Client: A tryptophan sits on one of the helices at this site, among residues from nearby strands and loops. The target is a muconolactone isomerase domain-containing protein from Alphaproteobacteria, and the binder is a nanobody.

Target sequence: MQFVIFGKFNDKYAAMSPSEQKSGIEAEWAKSREYYSRGYLRAIWLFENDEGIMSLFDAESRDHMEMLLAGYPGMQQGFVTAEIRGIEPYSGFFPELAK

Starting nanobody: EVQLLESGGGLVQPGGSLRLSCAASGRVDSNWDVAWFRQAPGKERELVSEIDGDGDITYADSVKGRFTISRDNSKNTLYLQMNSLKPEDTAVYYCNADRYYNFRRLDYWGQGTLVTVSS

Backbone model:
Amino acid sequence: MQFVIFGKFNDKYAAMSPSEQKSGIEAEWAKSREYYSRGYLRAIWLFENDEGIMSLFDAESRDHMEMLLAGYPGMQQGFVTAEIRGIEPYSGFFPELAK
Amino acid sequence: EVQLLESGGGLVQPGGSLRLSCAASGRVDSNWDVAWFRQAPGKERELVSEIDGDGDITYADSVKGRFTISRDNSKNTLYLQMNSLKPEDTAVYYCNADRYYNFRRLDYWGQGTLVTVSS
Repeated sequence: MQFVIFGKFNDKYAAMSPSEQKSGIEAEWAKSREYYSRGYLRAIWLFENDEGIMSLFDAESRDHMEMLLAGYPGMQQGFVTAEIRGIEPYSGFFPELAK
Repeated sequence: EVQLLESGGGLVQPGGSLRLSCAASGRVDSNWDVAWFRQAPGKERELVSEIDGDGDITYADSVKGRFTISRDNSKNTLYLQMNSLKPEDTAVYYCNADRYYNFRRLDYWGQGTLVTVSS
């Protein structure tokens, strides 16, 4: 199943010290590299103007996607806010295969 | 967009002194890591001194006791006071500003200023 994640650093992040912010970002990047290598994280983009990130995940279920998201240090420590949206293939490229 | 502009380099005799300045754009504040690096001909760029975003100061062993880094946040300027200069201090000196922010690493460099220590 595929999911889009919208993630953003929140007010708690903004109040962290420069060293804490650096460590937090490095920890988020390390988890993303781990999830990429395991086949869960497929793509990630930054929005322009500091509006956060959008990432594409493959997971077994919504419950599994929620568990993967909870594995991020930013989620565990509360300095990242995230939204999960389930997605499905666009029918317009191959409308004869859609039902 | 950060711009860093170094000045104060030049030719000096061994034992002399120079003061380098780096004027930074207004986006660089006390939360940024700011540093001086140098690169001698045929060598890798090396850290000379840093003030990190928490205000902690680091010096390379080769310059301890001779160089002093300082920062004037009201002028958004970084300084390097270089005393007791040696020929081995001859290099291009670069100003650096670095910050991890909002899923990004922001890392900016000046164009450099040449310091030559020679008789």

How do they meet?

Consultant: Every structure and outcome here is computed, with nothing measured. Numbering runs sequentially along each chain, without an antibody scheme. That tryptophan is the target's Trp29, and the nanobody's CDR3 loop lies against it and the surrounding surface, while CDR1 and CDR2 reach the target's Pro18 and Ser19. Each variant is built on the baseline, the best design so far, and compared with it. Mutated residues are always the nanobody's.

Client: What happens with asparagine 102 to isoleucine, phenylalanine 103 to tyrosine and arginine 105 to tyrosine, all in CDR3?

Consultant: Predicted binding is greatly reduced, and the nanobody cannot be placed reliably. In the baseline, Asn102 hydrogen-bonds to the target's Tyr13 and Asp50, Phe103 rests against Lys8, Phe9, Leu46 and Ile53, and Arg105 grazes Trp29. Isoleucine has no polar group to offer Asp50, but this variant cannot single out a cause.

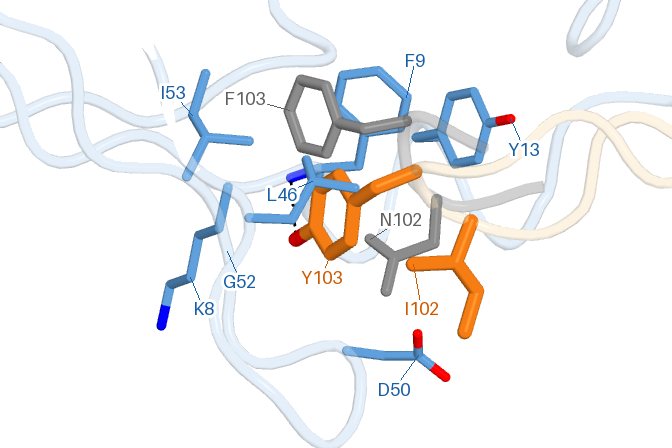
Phenylalanine 103 to tyrosine and asparagine 102 to isoleucine near Phe9, Leu46 and Asp50, with old side chains gray, new ones orange and target residues blue. These views use one predicted model apiece and draw its polar contacts as dashes; a bond that most other predictions lack is treated as absent in the text.

Client: And glycine 53 to valine in CDR2, with tyrosine 100 to tryptophan and tyrosine 101 to tryptophan in CDR3?

Consultant: This is expected to be a much weaker binder, with no dependable placement. Tyr100 originally lies along the target's helix at Lys22, Ile25, Glu26 and Trp29, while the other two residues make only light contact. Every replacement is larger, so crowding is plausible.

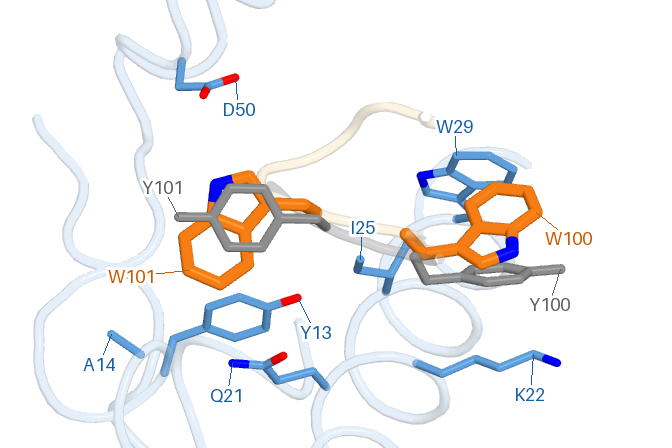
Tyrosine 100 to tryptophan and tyrosine 101 to tryptophan, with the target's Tyr13, Ile25 and Trp29.

Client: How about asparagine 102 to glutamate alone?

Consultant: The mutation is predicted to be harmless, though no gain. Glutamate stays against the target's Asp50 but loses the hydrogen bonds to it and to Tyr13. Those bonds therefore seem dispensable, and even neighbouring negative charges appear tolerated.

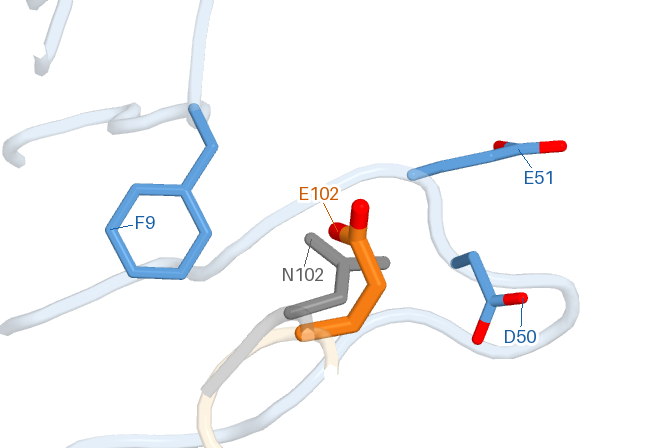
Asparagine 102 to glutamate beside the target's Phe9, Asp50 and Glu51.

Client: What does arginine 99 to phenylalanine do in CDR3?

Consultant: Predicted binding is essentially unchanged. The hydrogen bond to the target's Gln21 disappears, as does Asn102's backbone bond to Tyr13. However, Tyr100 gains a bond to Glu26 and Tyr101 settles against Asp50, which may compensate. The baseline stays.

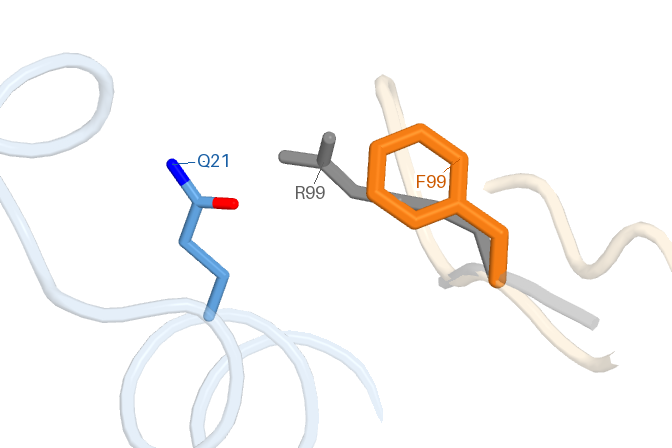
Arginine 99 to phenylalanine, with the target's Gln21.

Client: And phenylalanine 103 to isoleucine?

Consultant: That variant is less likely to bind, by the model, and its position becomes uncertain. Both side chains are hydrophobic, but the shorter, branched isoleucine probably cannot cover the target's Phe9, Leu46 and Ile53 as a flat ring does.

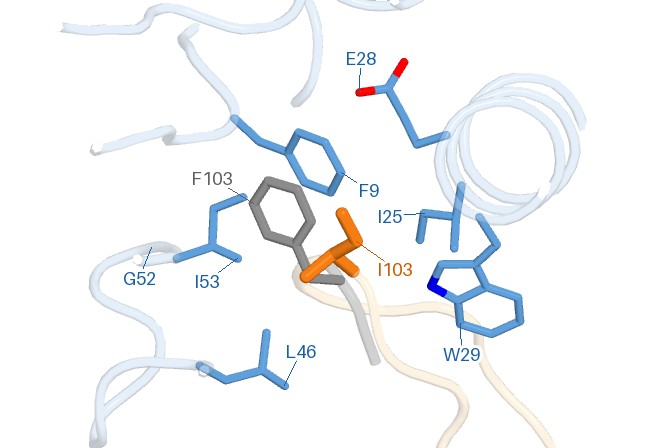
Phenylalanine 103 to isoleucine among the target's Phe9, Trp29, Leu46 and Ile53.

Client: In CDR2, what about aspartate 54 to arginine?

Consultant: It is predicted to be very harmful, leaving no trustworthy arrangement of the complex. Asp54 hydrogen-bonds to the target's Ser19. A long, positive side chain is presumably a poor substitute for a short hydrogen-bond acceptor there.

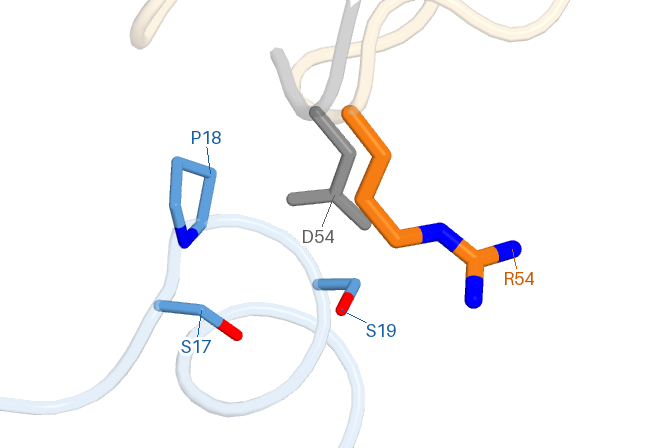
Aspartate 54 to arginine near the target's Ser17, Pro18 and Ser19.

Client: What comes of tyrosine 101 to proline?

Consultant: Predicted binding is reduced, and the docking is unresolved. Tyr101 only brushes the target's Tyr13, Gln21 and Ile25, so lost contact explains little. Proline restricts the backbone and removes its amide hydrogen, which could distort CDR3.

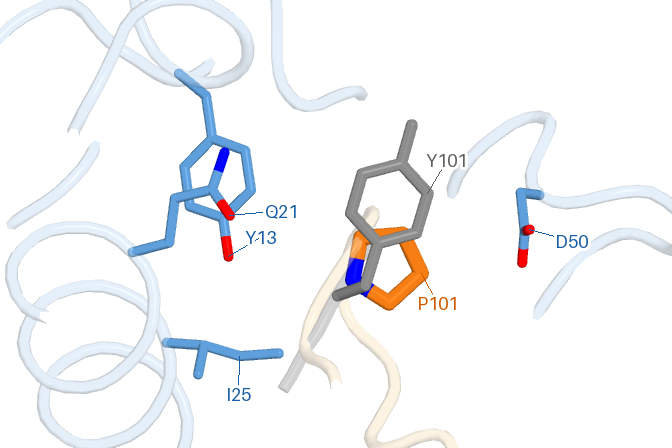
Tyrosine 101 to proline, with the target's Tyr13, Gln21 and Ile25.

Client: And arginine 104 to leucine, further along that loop?

Consultant: A much weaker binder is expected, with no reliable placement. Arg104 lies against the target's Leu46, hydrogen-bonds to the backbone of Phe47 and forms a salt bridge with Asp50. Leucine could supply hydrophobic contact, but neither polar interaction.

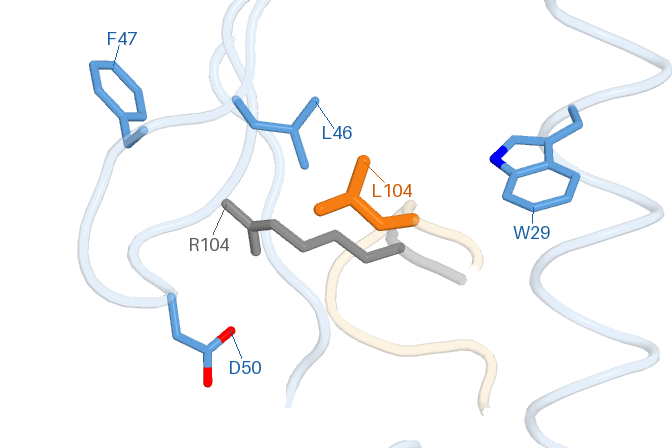
Arginine 104 to leucine beside the target's Leu46, Phe47 and Asp50.

Client: What about phenylalanine 103 to tyrosine by itself?

Consultant: Predicted binding is improved, and this becomes the baseline. Tyrosine keeps the ring against the target's Lys8, Phe9, Leu46 and Ile53. Its hydroxyl shows no new hydrogen bond, so the contacts do not explain the gain. The earlier combination containing this mutation evidently hides its benefit.

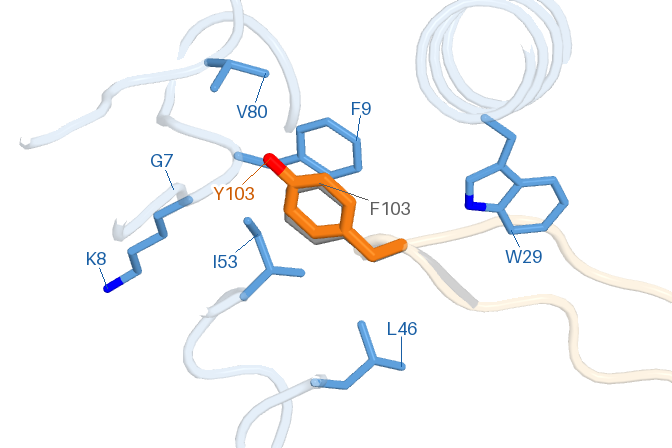
Phenylalanine 103 to tyrosine among the target's Phe9, Leu46, Ile53 and Val80.

Client: How does CDR3 fare with aspartate 98 to glutamate, tyrosine 100 to isoleucine and tyrosine 101 to phenylalanine?

Consultant: The variant is expected to be a stronger binder, and all three mutations carry forward. Asp98 has no lasting contact, whereas the longer Glu98 forms a salt bridge with the target's Lys22. Ile100 retains the tyrosine's helix partners, and Phe101 touches the target more lightly than Tyr101. In CDR2, Asp52 gains a hydrogen bond to Ser19 and Asp54 one to Ser17. No single mutation can be credited.

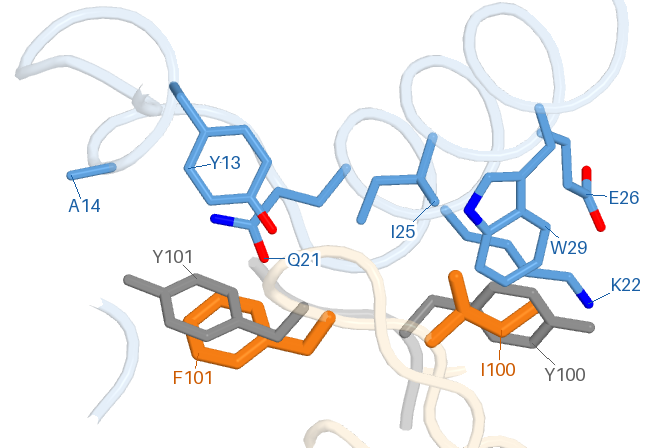
Tyrosine 100 to isoleucine and tyrosine 101 to phenylalanine, with the target's Tyr13, Lys22, Ile25 and Trp29.

Client: And isoleucine 100 to tyrosine, asparagine 102 to serine and arginine 105 to leucine?

Consultant: Together they are predicted to be very harmful. Tyr100 adds a hydrogen bond to the target's Glu26, Ser102 keeps one to Asp50, and Leu105 still grazes Trp29. But position 102 loses its backbone bond to Tyr13, and CDR2 loses its newly gained bonds. An added hydrogen bond need not mean a better interface.

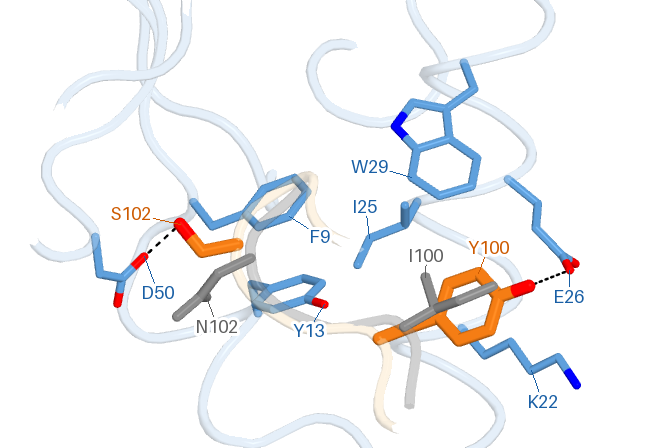
Isoleucine 100 to tyrosine and asparagine 102 to serine near the target's Tyr13, Glu26 and Asp50.

Client: What about phenylalanine 101 to alanine?

Consultant: This variant is more likely to bind, by the model, and becomes the baseline. Like the ring, alanine only skims the target's Tyr13 and Ile25, now with Gln21 too. Meanwhile Tyr103 gains contact with Glu28. Removing bulk may let the loop settle better.

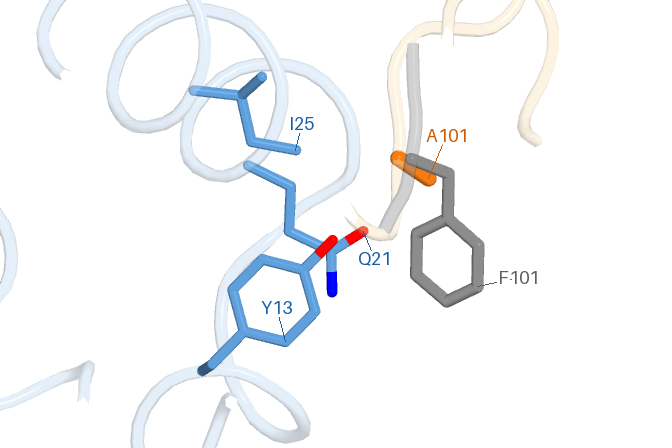
Phenylalanine 101 to alanine, with the target's Tyr13, Gln21 and Ile25.

Client: How about aspartate 52 to leucine, aspartate 54 to histidine and alanine 101 to tyrosine?

Consultant: Predicted binding is sharply reduced. Tyr101 rests on the target's Tyr13 and Gln21, but both CDR2 positions lose steady contact, including Asp54's hydrogen bonds to Ser17 and Ser19. That loss is a likely contributor, though the mutations are not separated.

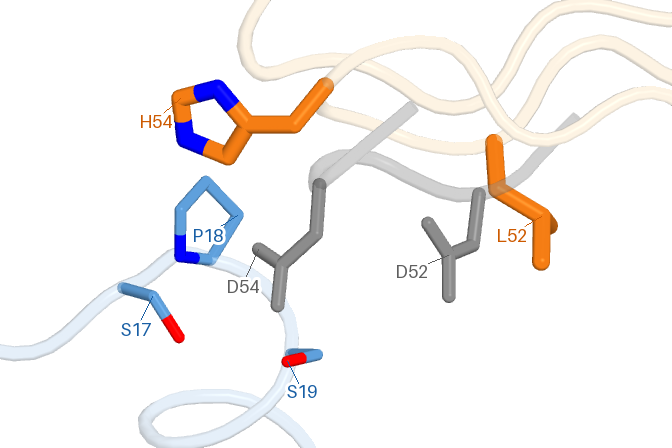
Aspartate 54 to histidine and aspartate 52 to leucine near the target's Ser17, Pro18 and Ser19.

Client: And glutamate 98 to lysine?

Consultant: The charge reversal is predicted to be very harmful. The salt bridge with the target's Lys22 vanishes, and Asp54 also loses its bond to Ser17. Lysine probably repels Lys22, which supports keeping an acid here.

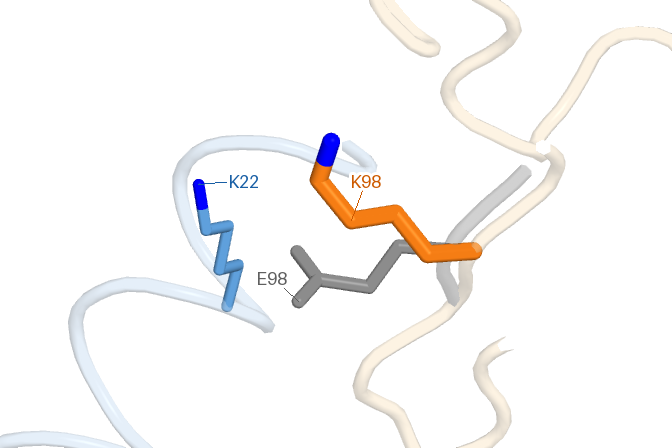
Glutamate 98 to lysine, with the target's Lys22.

Client: What does arginine 99 to glutamine do?

Consultant: A weaker binder is expected. The shorter glutamine loses the hydrogen bond to the target's Gln21. Phenylalanine also loses it, without penalty, but on an earlier baseline and with new contacts elsewhere. The bond may matter when nothing replaces it.

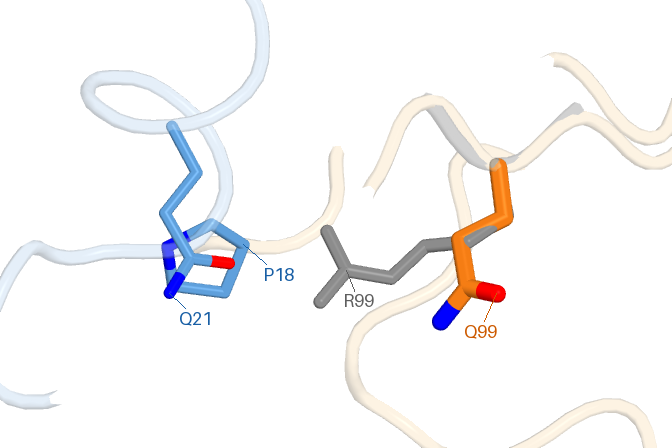
Arginine 99 to glutamine near the target's Pro18 and Gln21.

Client: And aspartate 54 to asparagine?

Consultant: Predicted binding is reduced. Asparagine keeps the hydrogen bonds to the target's Ser17 and Ser19, including the Ser19 backbone, but fits less closely against Ser19. A charged carboxylate may accept those bonds more strongly than a neutral amide.

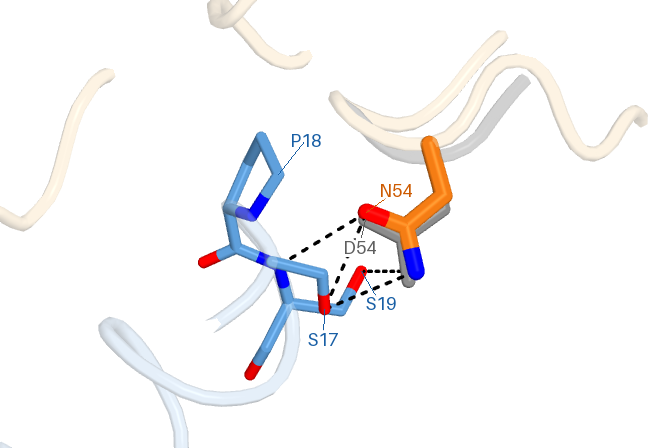
Aspartate 54 to asparagine beside the target's Ser17, Pro18 and Ser19.

Client: What about asparagine 31 to phenylalanine in CDR1, with arginine 99 to serine and alanine 101 to valine?

Consultant: The variant is far less likely to bind, by the model, and cannot be positioned with confidence. In the baseline, Asn31 rests on the target's Pro18 and Arg99 bonds to Gln21. Serine is probably too short for that bond, and the other mutations add bulk, but their shares are unknown.

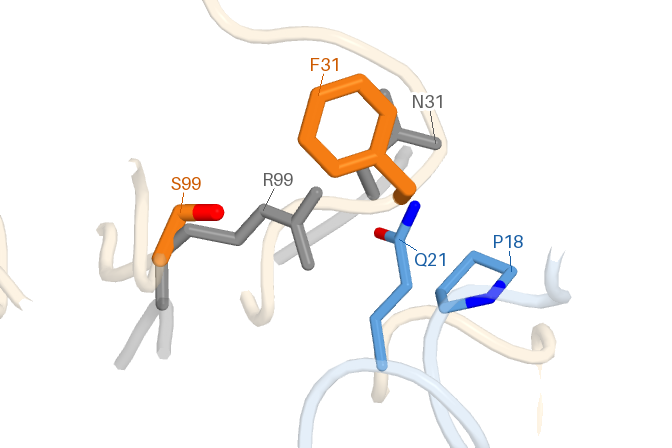
Asparagine 31 to phenylalanine and arginine 99 to serine, with the target's Pro18 and Gln21.

Client: And arginine 105 to leucine alone?

Consultant: It is predicted to be harmful. Either side chain just grazes the target's Trp29, so the contacts offer no explanation. This mutation may account for part of the loss in the earlier variant that includes it.

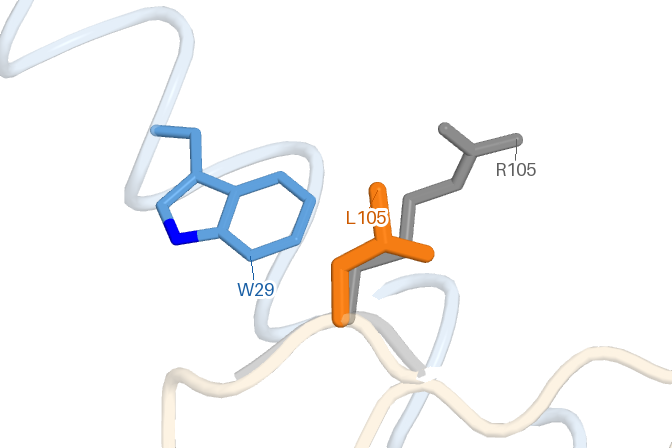
Arginine 105 to leucine beside the target's Trp29.

Client: How does arginine 104 to tyrosine fare?

Consultant: It is expected to be a weaker binder. Tyrosine stays against the target's Leu46 but loses the bond to Phe47's backbone and the salt bridge with Asp50. Together with the leucine result, this suggests that hydrophobic contact alone is insufficient here.

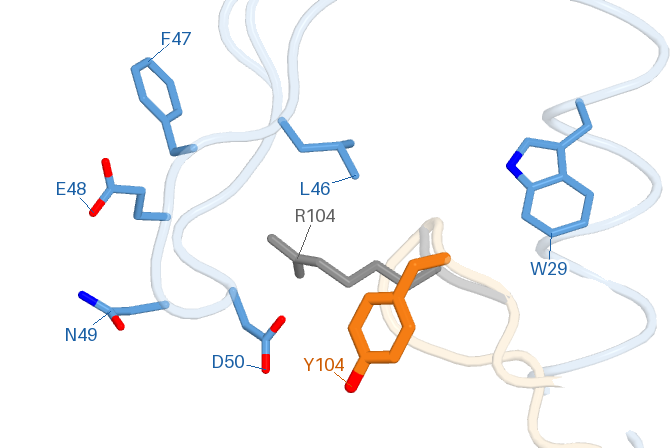
Arginine 104 to tyrosine near the target's Leu46, Phe47 and Asp50.

Client: Which design comes out best overall?

Consultant: The baseline carrying aspartate 98 to glutamate, tyrosine 100 to isoleucine, tyrosine 101 to alanine and phenylalanine 103 to tyrosine. Its predicted binding is greatly improved over the start, though confidence in the modelled interface is only moderate.

Final nanobody: EVQLLESGGGLVQPGGSLRLSCAASGRVDSNWDVAWFRQAPGKERELVSEIDGDGDITYADSVKGRFTISRDNSKNTLYLQMNSLKPEDTAVYYCNAERIANYRRLDYWGQGTLVTVSS

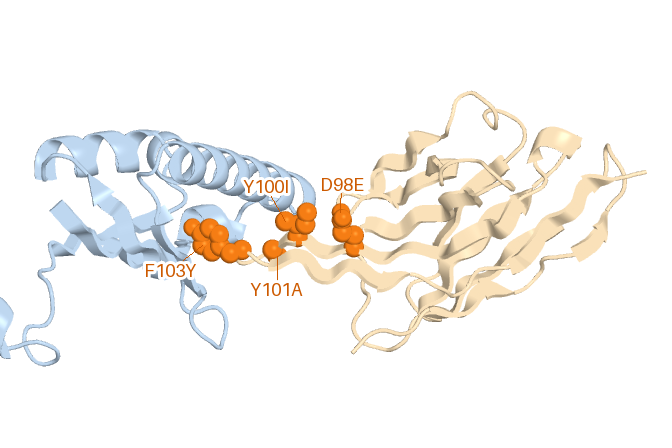
The whole final complex, with the target pale blue, the nanobody pale orange and side chains that differ from the start as orange spheres.

Client: So what does this target want from a binder?

Consultant: The predictions favor an aromatic ring at nanobody position 103, preferably tyrosine, against the target's Phe9, Leu46 and Ile53. Isoleucine at 100 suits the helix around Ile25 and Trp29, although its benefit is not isolated, and alanine is preferred to phenylalanine at 101.

Around these, they favor well-matched polar partners: Arg104 for the target's Asp50 and Phe47 backbone, Asp54 for Ser17 and Ser19, and Glu98 for Lys22, which the nanobody's Asp33 also pairs with in the final design. Arg99, which reaches Gln21, and Arg105 are worth keeping, while position 102 tolerates glutamate as well as asparagine.

They argue against positive charge at 54 or 98, even a neutral amide at 54, proline at 101, isoleucine at 103, and trading Arg104 for a side chain that keeps only its hydrophobic contact.